Student: The target is a transport-associated protein from Planctomycetales, with this sequence: MEALAPACALVDHVHGLLSQSPHIAPRDLQVIADEGAVRLHGTVGSFFQKQMAQELLRRVDGVERIENLLQVNW

The starting nanobody is: EVQLVESGGGLVQPGGSLRLSCAASGYTVSTNSNGWYRQAPGKGREFVAAINKDGDTEYADSVKGRFTISRDNSKNTVYLQMNSLRAEDTAVYYCAAELLGGDEGDYWGQGTQVTVSS

This is the structural model for those sequences.
């Protein structure tokens, strides 16, 4: 599975970071690397949490663009 | 096809007011979530306010008490009333739609400039 190593490592890191955040609490989180972008799917409880997920990822090496498709269940 | 067209931006003095409008077509405002985001030069786009199909609202802490989101379902239009404007509110304001339960992602307008300057 060597062809997925850089994208897979980034996906795993991002997934762990978001899942372990006490302030975001996502449900059904999926992280997909897509041609220089990280795409987020899942559910959060507020637009603040959706925005926080995006701001948290801005600090991660290797994340150049974010497609934030988290649904807000409110 | 979904279209969102913002209007109502302009130049205003600190402490002033503006009302932004977002004329929507291609979907029904009253059955979806709609919101406003803004982007200042050199910064990322940030959440401002949202309203859902049930009329519930959420605001960023930086605008609570000063901004009010609303909608007129007969006009399929979303509004942002901005009061007590400050220099830090200067940004391009974007209307957005988030279709509940769908996989299409967010839809965005072209933006309207708001400039708060003394």

Tutor: Every structure and change in binding we discuss is a computed prediction, with no laboratory measurement behind it.

Student: Numbering each chain sequentially, what does Gly105Gln + Asp106Glu do for binding?

Tutor: Predicted binding is essentially unaltered, so the start remains the working design. Both positions lie in the binder's CDR3 loop. Glu106 keeps the salt bridge that Asp106 makes with target Lys50, suggesting that either acid can reach it. Gly105 only grazes target Leu69, and glutamine finds no lasting partner.

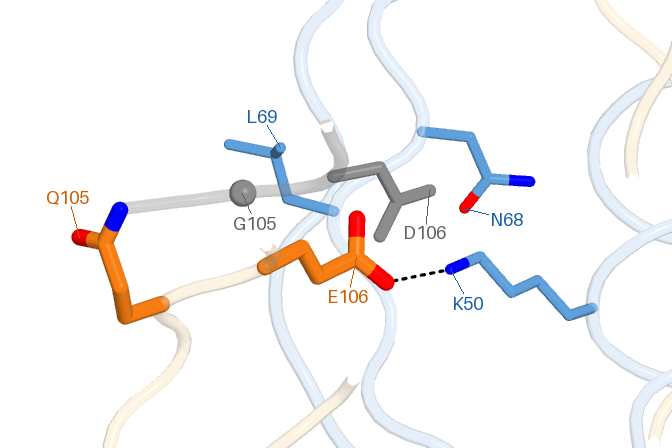
Gly105Gln + Asp106Glu near target Lys50, Asn68 and Leu69, with old side chains gray, new ones orange and target residues blue. Each close-up shows one of several predicted models, with close polar atoms joined by dashes; the description keeps to bonds found in a majority of the models.

Student: Can Gly102Asp + Gly105Asn be regarded as beneficial?

Tutor: Yes, it is predicted to help, and it becomes the working design. Position 102 still only brushes target Gln71, and 105 target Leu69. The gains are elsewhere: binder Glu98, Asp103 and Asp106 now pack against target Phe47, Gln71 and Leu69, respectively. Replacing flexible glycines may settle CDR3, though neither mutation can be credited alone.

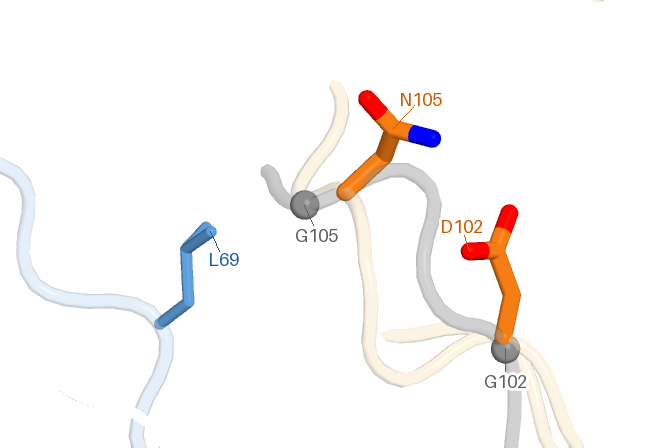
Gly102Asp + Gly105Asn beside target Leu69.

Student: Would Glu98Gln + Leu99Phe be a step backward?

Tutor: No, it is a predicted step forward, and both mutations are kept. Binder Glu98 touches target Phe47 and forms a salt bridge with Lys50. Neutral Gln98 gives those up and lies against target Gln71 and Val72, retaining the hydrogen bond to the Val72 backbone. Where Leu99 hardly reaches Gln71, Phe99 hydrogen-bonds to it through its own backbone.

Binder Leu100 also settles against target Gln71 and Asn73, while Asp103 and Asp106 lose their recent packing. I infer that a closer fit along this target segment outweighs the lost charge pair.

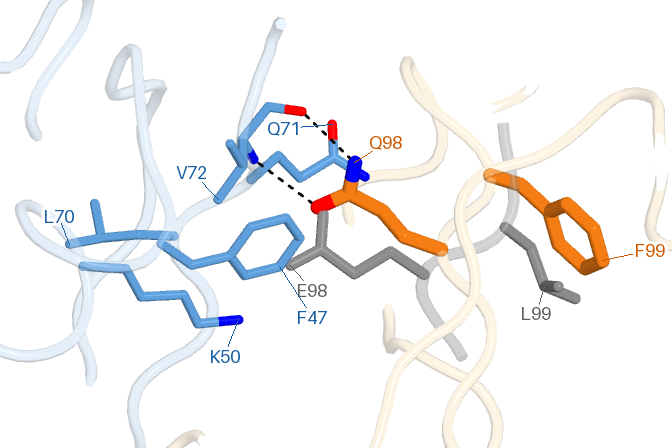
Glu98Gln + Leu99Phe with target Phe47, Lys50, Gln71 and Val72.

Student: Summarise the consequence of Asn52Glu + Gln98Phe.

Tutor: Predicted binding is greatly reduced, and the variant is dropped. In the working design, CDR2's Asn52 rests against target Trp74 and hydrogen-bonds to its backbone, while Gln98 bonds to the backbone of target Val72. Glutamate adds length and charge, and phenylalanine has no polar side-chain group. Either could disrupt the fit, but the variant has no reliable pose to inspect.

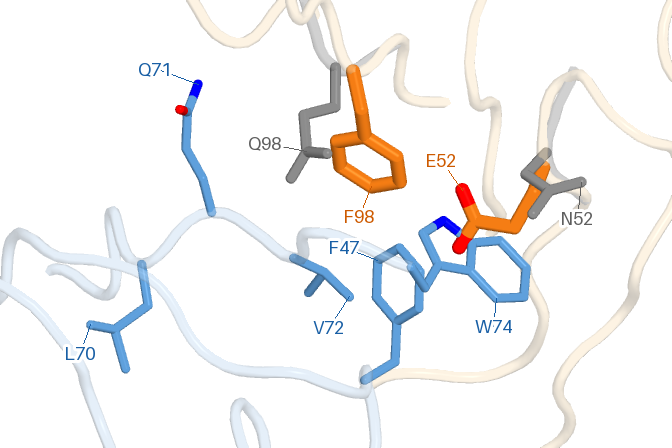
Asn52Glu + Gln98Phe laid onto the working design's pose, near target Phe47, Gln71, Val72 and Trp74.

Student: Is Glu58Asp + Phe99Leu beneficial?

Tutor: No, it is predicted to be highly detrimental, so we keep neither. Glu58 in CDR2 packs against target Ser46, Phe47 and Trp74 and hydrogen-bonds to the backbone of Phe47 and Phe48. Aspartate, one carbon shorter, keeps only the Trp74 contact, so the same charge apparently cannot compensate for less reach.

Leu99 also loses the backbone bond to target Gln71. Neighbouring CDR3 contacts shift, and the backbone of framework Arg45 switches partners from target Gln54 to Gln51.

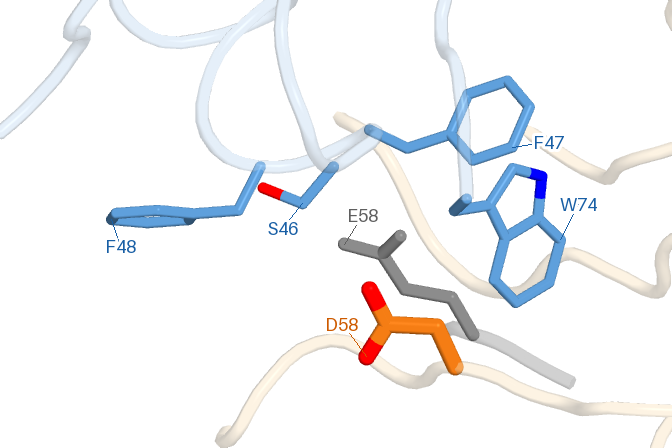
Glu58Asp with target Ser46, Phe47, Phe48 and Trp74.

Student: Would Asn52Phe + Asp102Tyr set the binder back?

Tutor: Yes, predicted binding worsens sharply, and the working design stands. No dependable pose emerges. Binder Asp102 has no steady partner to lose at this stage, whereas Phe52 cannot reproduce asparagine's side-chain hydrogen bonding at target Trp74. That makes position 52 the likelier cause, although this pair alone cannot settle it.

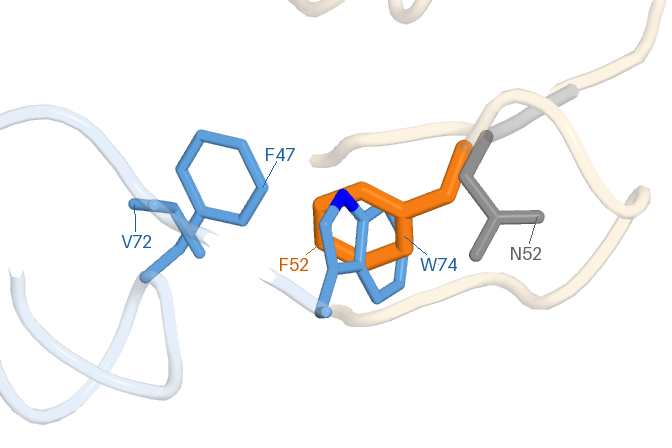
Asn52Phe laid onto the working design's pose, near target Phe47, Val72 and Trp74.

Student: What is the consequence of Asp56Tyr + Asp106Phe?

Tutor: Much weaker predicted binding, so it is set aside. Asp56 in CDR2 only skims target Trp74, but Asp106 supplies the salt bridge to target Lys50, which phenylalanine cannot form. Losing that is a plausible explanation. Without a trustworthy pose, however, I cannot exclude trouble from the bulky tyrosine.

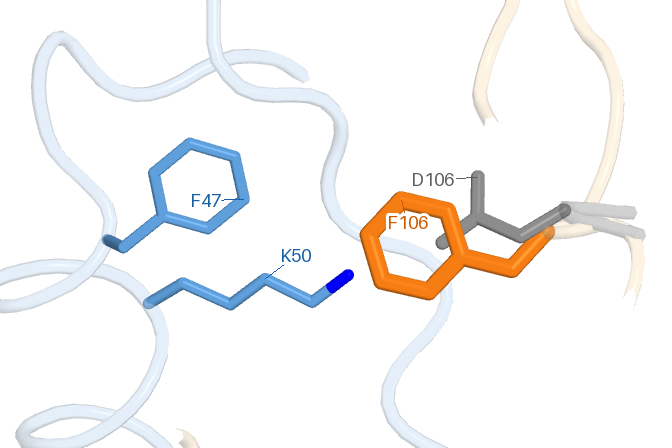
Asp106Phe laid onto the working design's pose, near target Phe47 and Lys50.

Student: Does Asn52Pro + Leu100Ile help engage the target?

Tutor: No, the prediction is far poorer, and neither is retained. Again the complex cannot be placed with confidence. Proline removes the binder's amide beside target Trp74 and constrains the CDR2 backbone. Isoleucine branches nearer the backbone than leucine, which could disturb packing on target Gln71 and Asn73. Every replacement of Asn52 so far accompanies a large loss, though always with a second mutation.

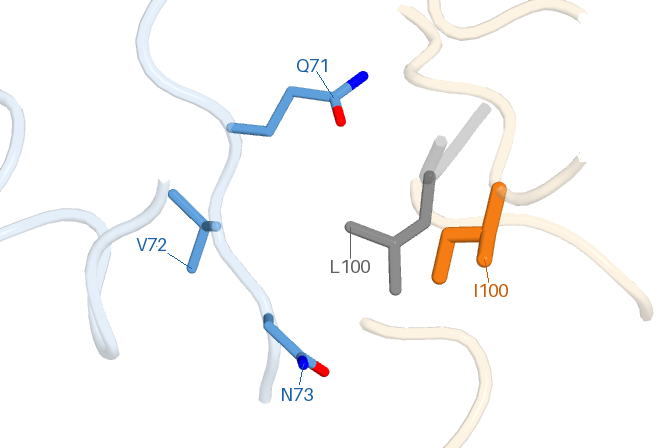
Leu100Ile laid onto the working design's pose, near target Gln71, Val72 and Asn73.

Student: Would Ser33Asp + Phe99Leu be a step backward?

Tutor: No, by prediction it is more like standing still, and the working design is unchanged. In CDR1, Asp33 preserves serine's hydrogen bond to target Trp74 and adds packing there. Leu99 again loses its bond to target Gln71. Binder Leu100 loses its packing and Gln98 stops packing on target Val72, while Asp103 gains contact with Gln71.

Since Phe99Leu is tolerated here, Glu58Asp probably drives the earlier loss, unless Asp33 is masking a cost.

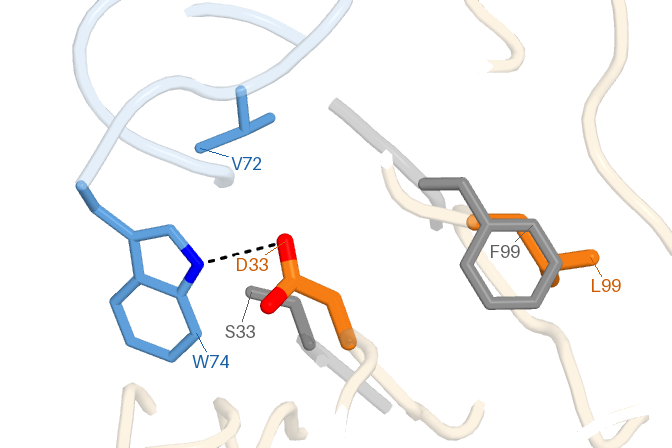
Ser33Asp + Phe99Leu with target Val72 and Trp74.

Student: Summarise the effect of Thr57Phe + Gln98Tyr.

Tutor: Predicted binding is reduced, so we pass over it. CDR2 position 57 has only a glancing contact with target Trp74 either way. Tyr98 packs on target Phe47 but gives up glutamine's contacts with Gln71 and Val72, including the hydrogen bond. Binder Arg45 also loses its bond to target Gln54. Aromatic packing seems a poor trade for that polar fit, though Phe57 may contribute.

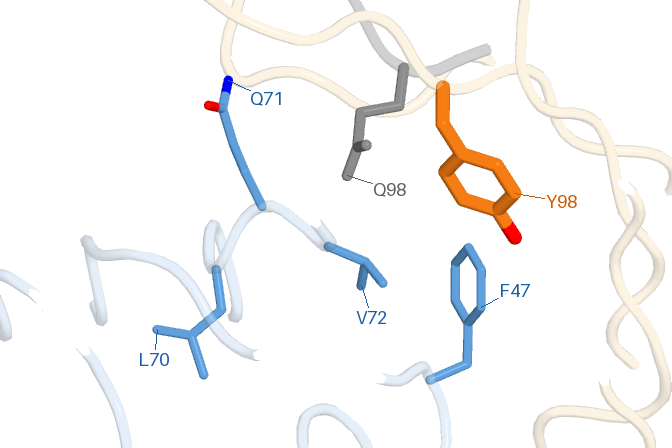
Gln98Tyr with target Phe47, Leu70, Gln71 and Val72.

Student: Can Ser33Asn + Gly101Ser be considered an improvement?

Tutor: No, it is computed to be strongly detrimental and is discarded. Asn33 packs on target Trp74, but its hydrogen bond moves from that residue to the Val72 backbone. Position 101 remains at the fringe of target Gln71. Binder Leu100 loses its packing, while Gln98 gains a bond to the target's Leu70 backbone. The redirected bond or a loop that needs glycine could be responsible; the contacts do not distinguish them.

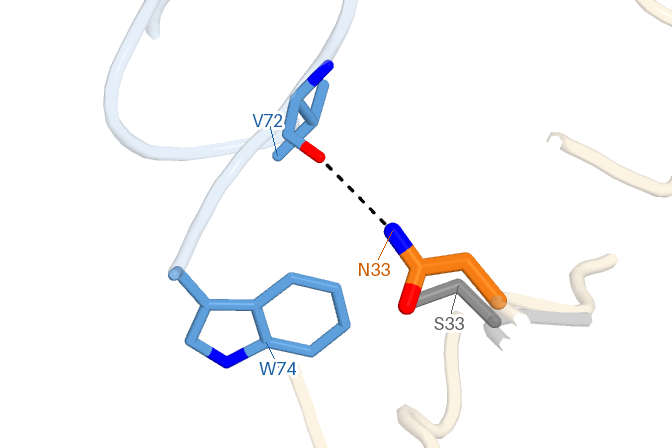
Ser33Asn beside target Val72 and Trp74.

Student: Would Ile51Val + Asp102Tyr cost anything?

Tutor: No, predicted binding stays about level, and the working design stays too. Either side chain at CDR2 position 51 scarcely meets target Trp74, and neither residue at 102 has a steady partner. Tolerance of Tyr102 here strengthens the case against Asn52Phe in the earlier pair.

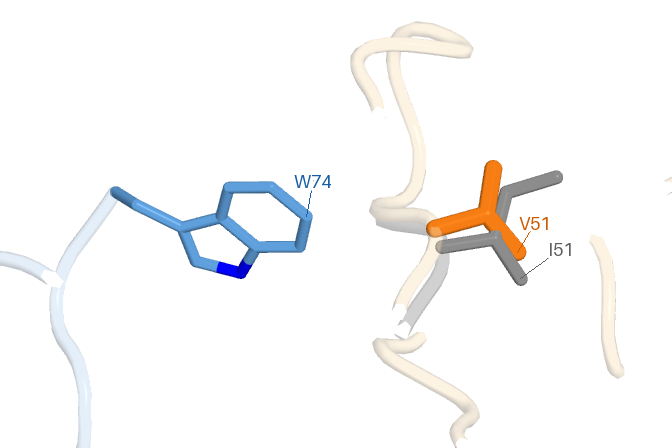
Ile51Val near target Trp74.

Student: What does Asp103Gln + Asn105Gly do?

Tutor: It enhances predicted binding and becomes the working design. Position 103 trades a faint contact with target Gln71 for equally faint ones with His41 and Leu69. Position 105 returns to glycine, still just brushing Leu69, so Asn105 is not essential here.

These contacts do not explain the gain. Removing a charge or restoring flexibility may let CDR3 sit better, since the backbones of binder Gly101 and Asp102 hydrogen-bond to target Gln71 in this design.

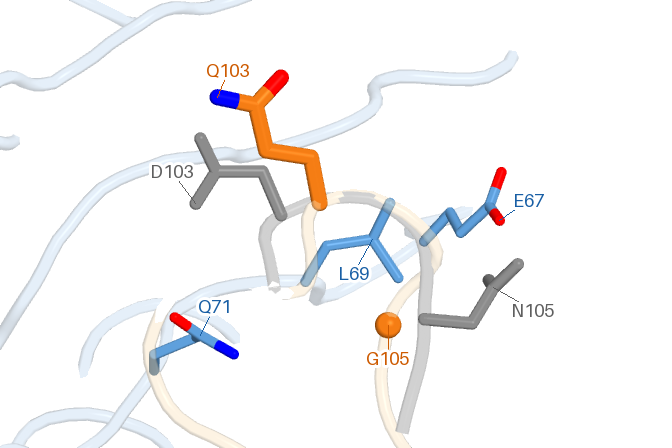
Asp103Gln + Asn105Gly with target Glu67, Leu69 and Gln71.

Student: Is Phe99Asp + Gly101Ser beneficial?

Tutor: No, it is predicted to do considerable harm, and we drop it. Binder positions 99, 101 and 102 all lose their backbone bonds to target Gln71, and Leu100 loses its packing. A new bond from binder Glu104 to target His41 does not make up for this. Side chains can evidently influence backbone contacts, probably by shaping the loop. Both variants containing Gly101Ser fare badly, but neither isolates it.

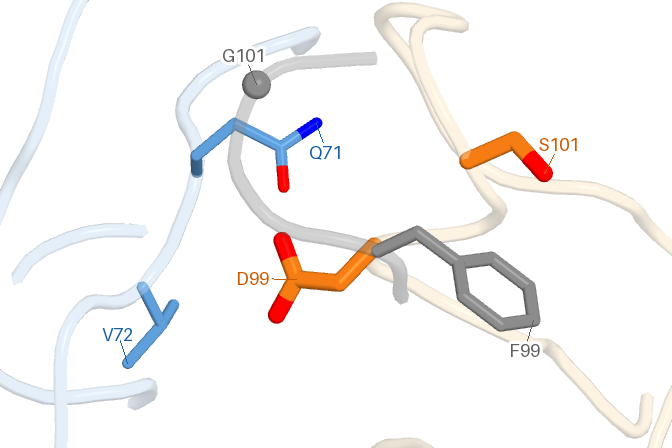
Phe99Asp + Gly101Ser near target Gln71 and Val72.

Student: Would Ala50Met + Glu58Tyr be a step backward?

Tutor: Yes, a large one in the prediction, so it is not kept. No credible pose is found. CDR2's small Ala50 fits against target Phe47 and Trp74, where methionine may crowd the rings. Tyr58 removes the carboxylate suited to the target backbone at Phe47 and Phe48. Either change could be enough.

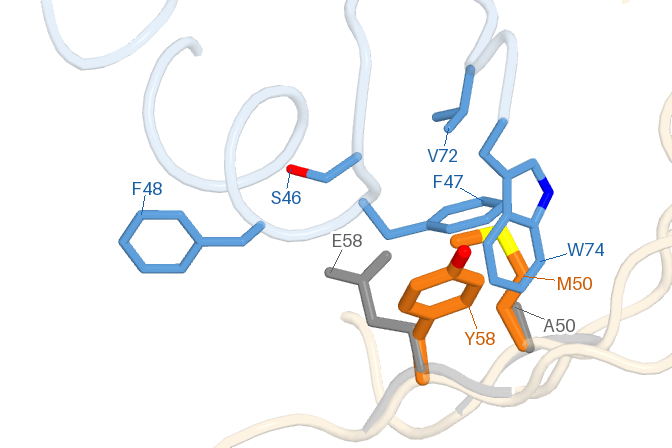
Ala50Met + Glu58Tyr laid onto the working design's pose, near target Ser46, Phe47, Phe48 and Trp74.

Student: Summarise the consequence of Leu100Gln + Asp102His.

Tutor: Predicted binding falls steeply, and the working design is retained. His102 keeps the backbone bond to target Gln71. Gln100, however, only skims target Gln71, Val72 and Asn73, losing leucine's packing, and binder Glu58 loses contact with target Trp74. Leucine's nonpolar shape may suit this surface better, although histidine could share the blame.

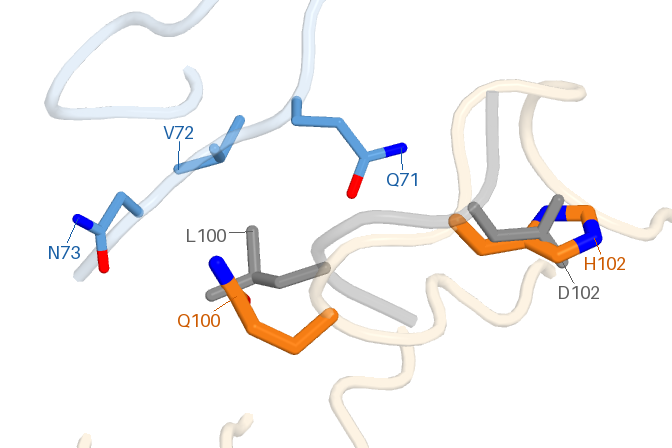
Leu100Gln + Asp102His with target Gln71, Val72 and Asn73.

Student: Which design is best overall?

Tutor: The one carrying Glu98Gln + Leu99Phe + Gly102Asp + Asp103Gln. It is predicted to bind far better than the start, with a confidently modelled interface: EVQLVESGGGLVQPGGSLRLSCAASGYTVSTNSNGWYRQAPGKGREFVAAINKDGDTEYADSVKGRFTISRDNSKNTVYLQMNSLRAEDTAVYYCAAQFLGDQEGDYWGQGTQVTVSS

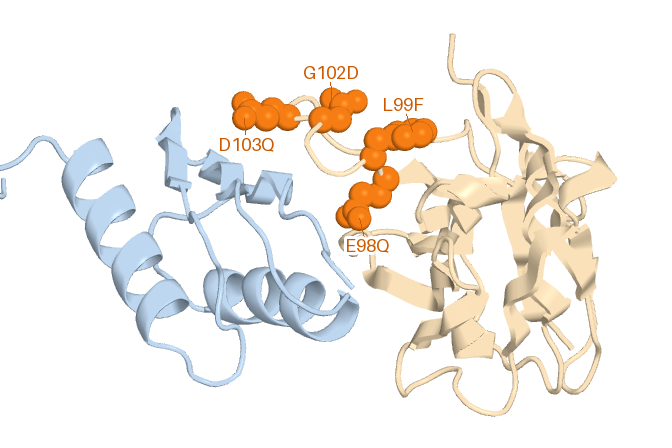
The final complex, with the target pale blue, the binder pale orange and side chains that differ from the start as orange spheres.

Student: What does this target want from a binder?

Tutor: Around target Phe47 and Trp74, the predictions favor small Ala50, hydrogen-bonding Asn52, serine or aspartate at 33, and Glu58, long enough to reach the target backbone. The binder's own Phe47 packs on target Phe47, and its framework backbone bonds to target Gln51 and Gln54.

Along target Gln71 to Asn73, they favor polar Gln98, hydrophobic residues at 99 and 100, and Gly101, in a loop that offers its backbone to Gln71. Target Lys50 is suited by an acid at binder 106. Binder positions 51, 102 and 105 look more forgiving.

The predictions argue against replacing Asn52, shortening Glu58, adding bulk at 50, putting aromatics at 58, 98 or 106, and introducing Asp99, Gln100 or Ser101. All these mutations come in pairs, so each individual preference remains an inference.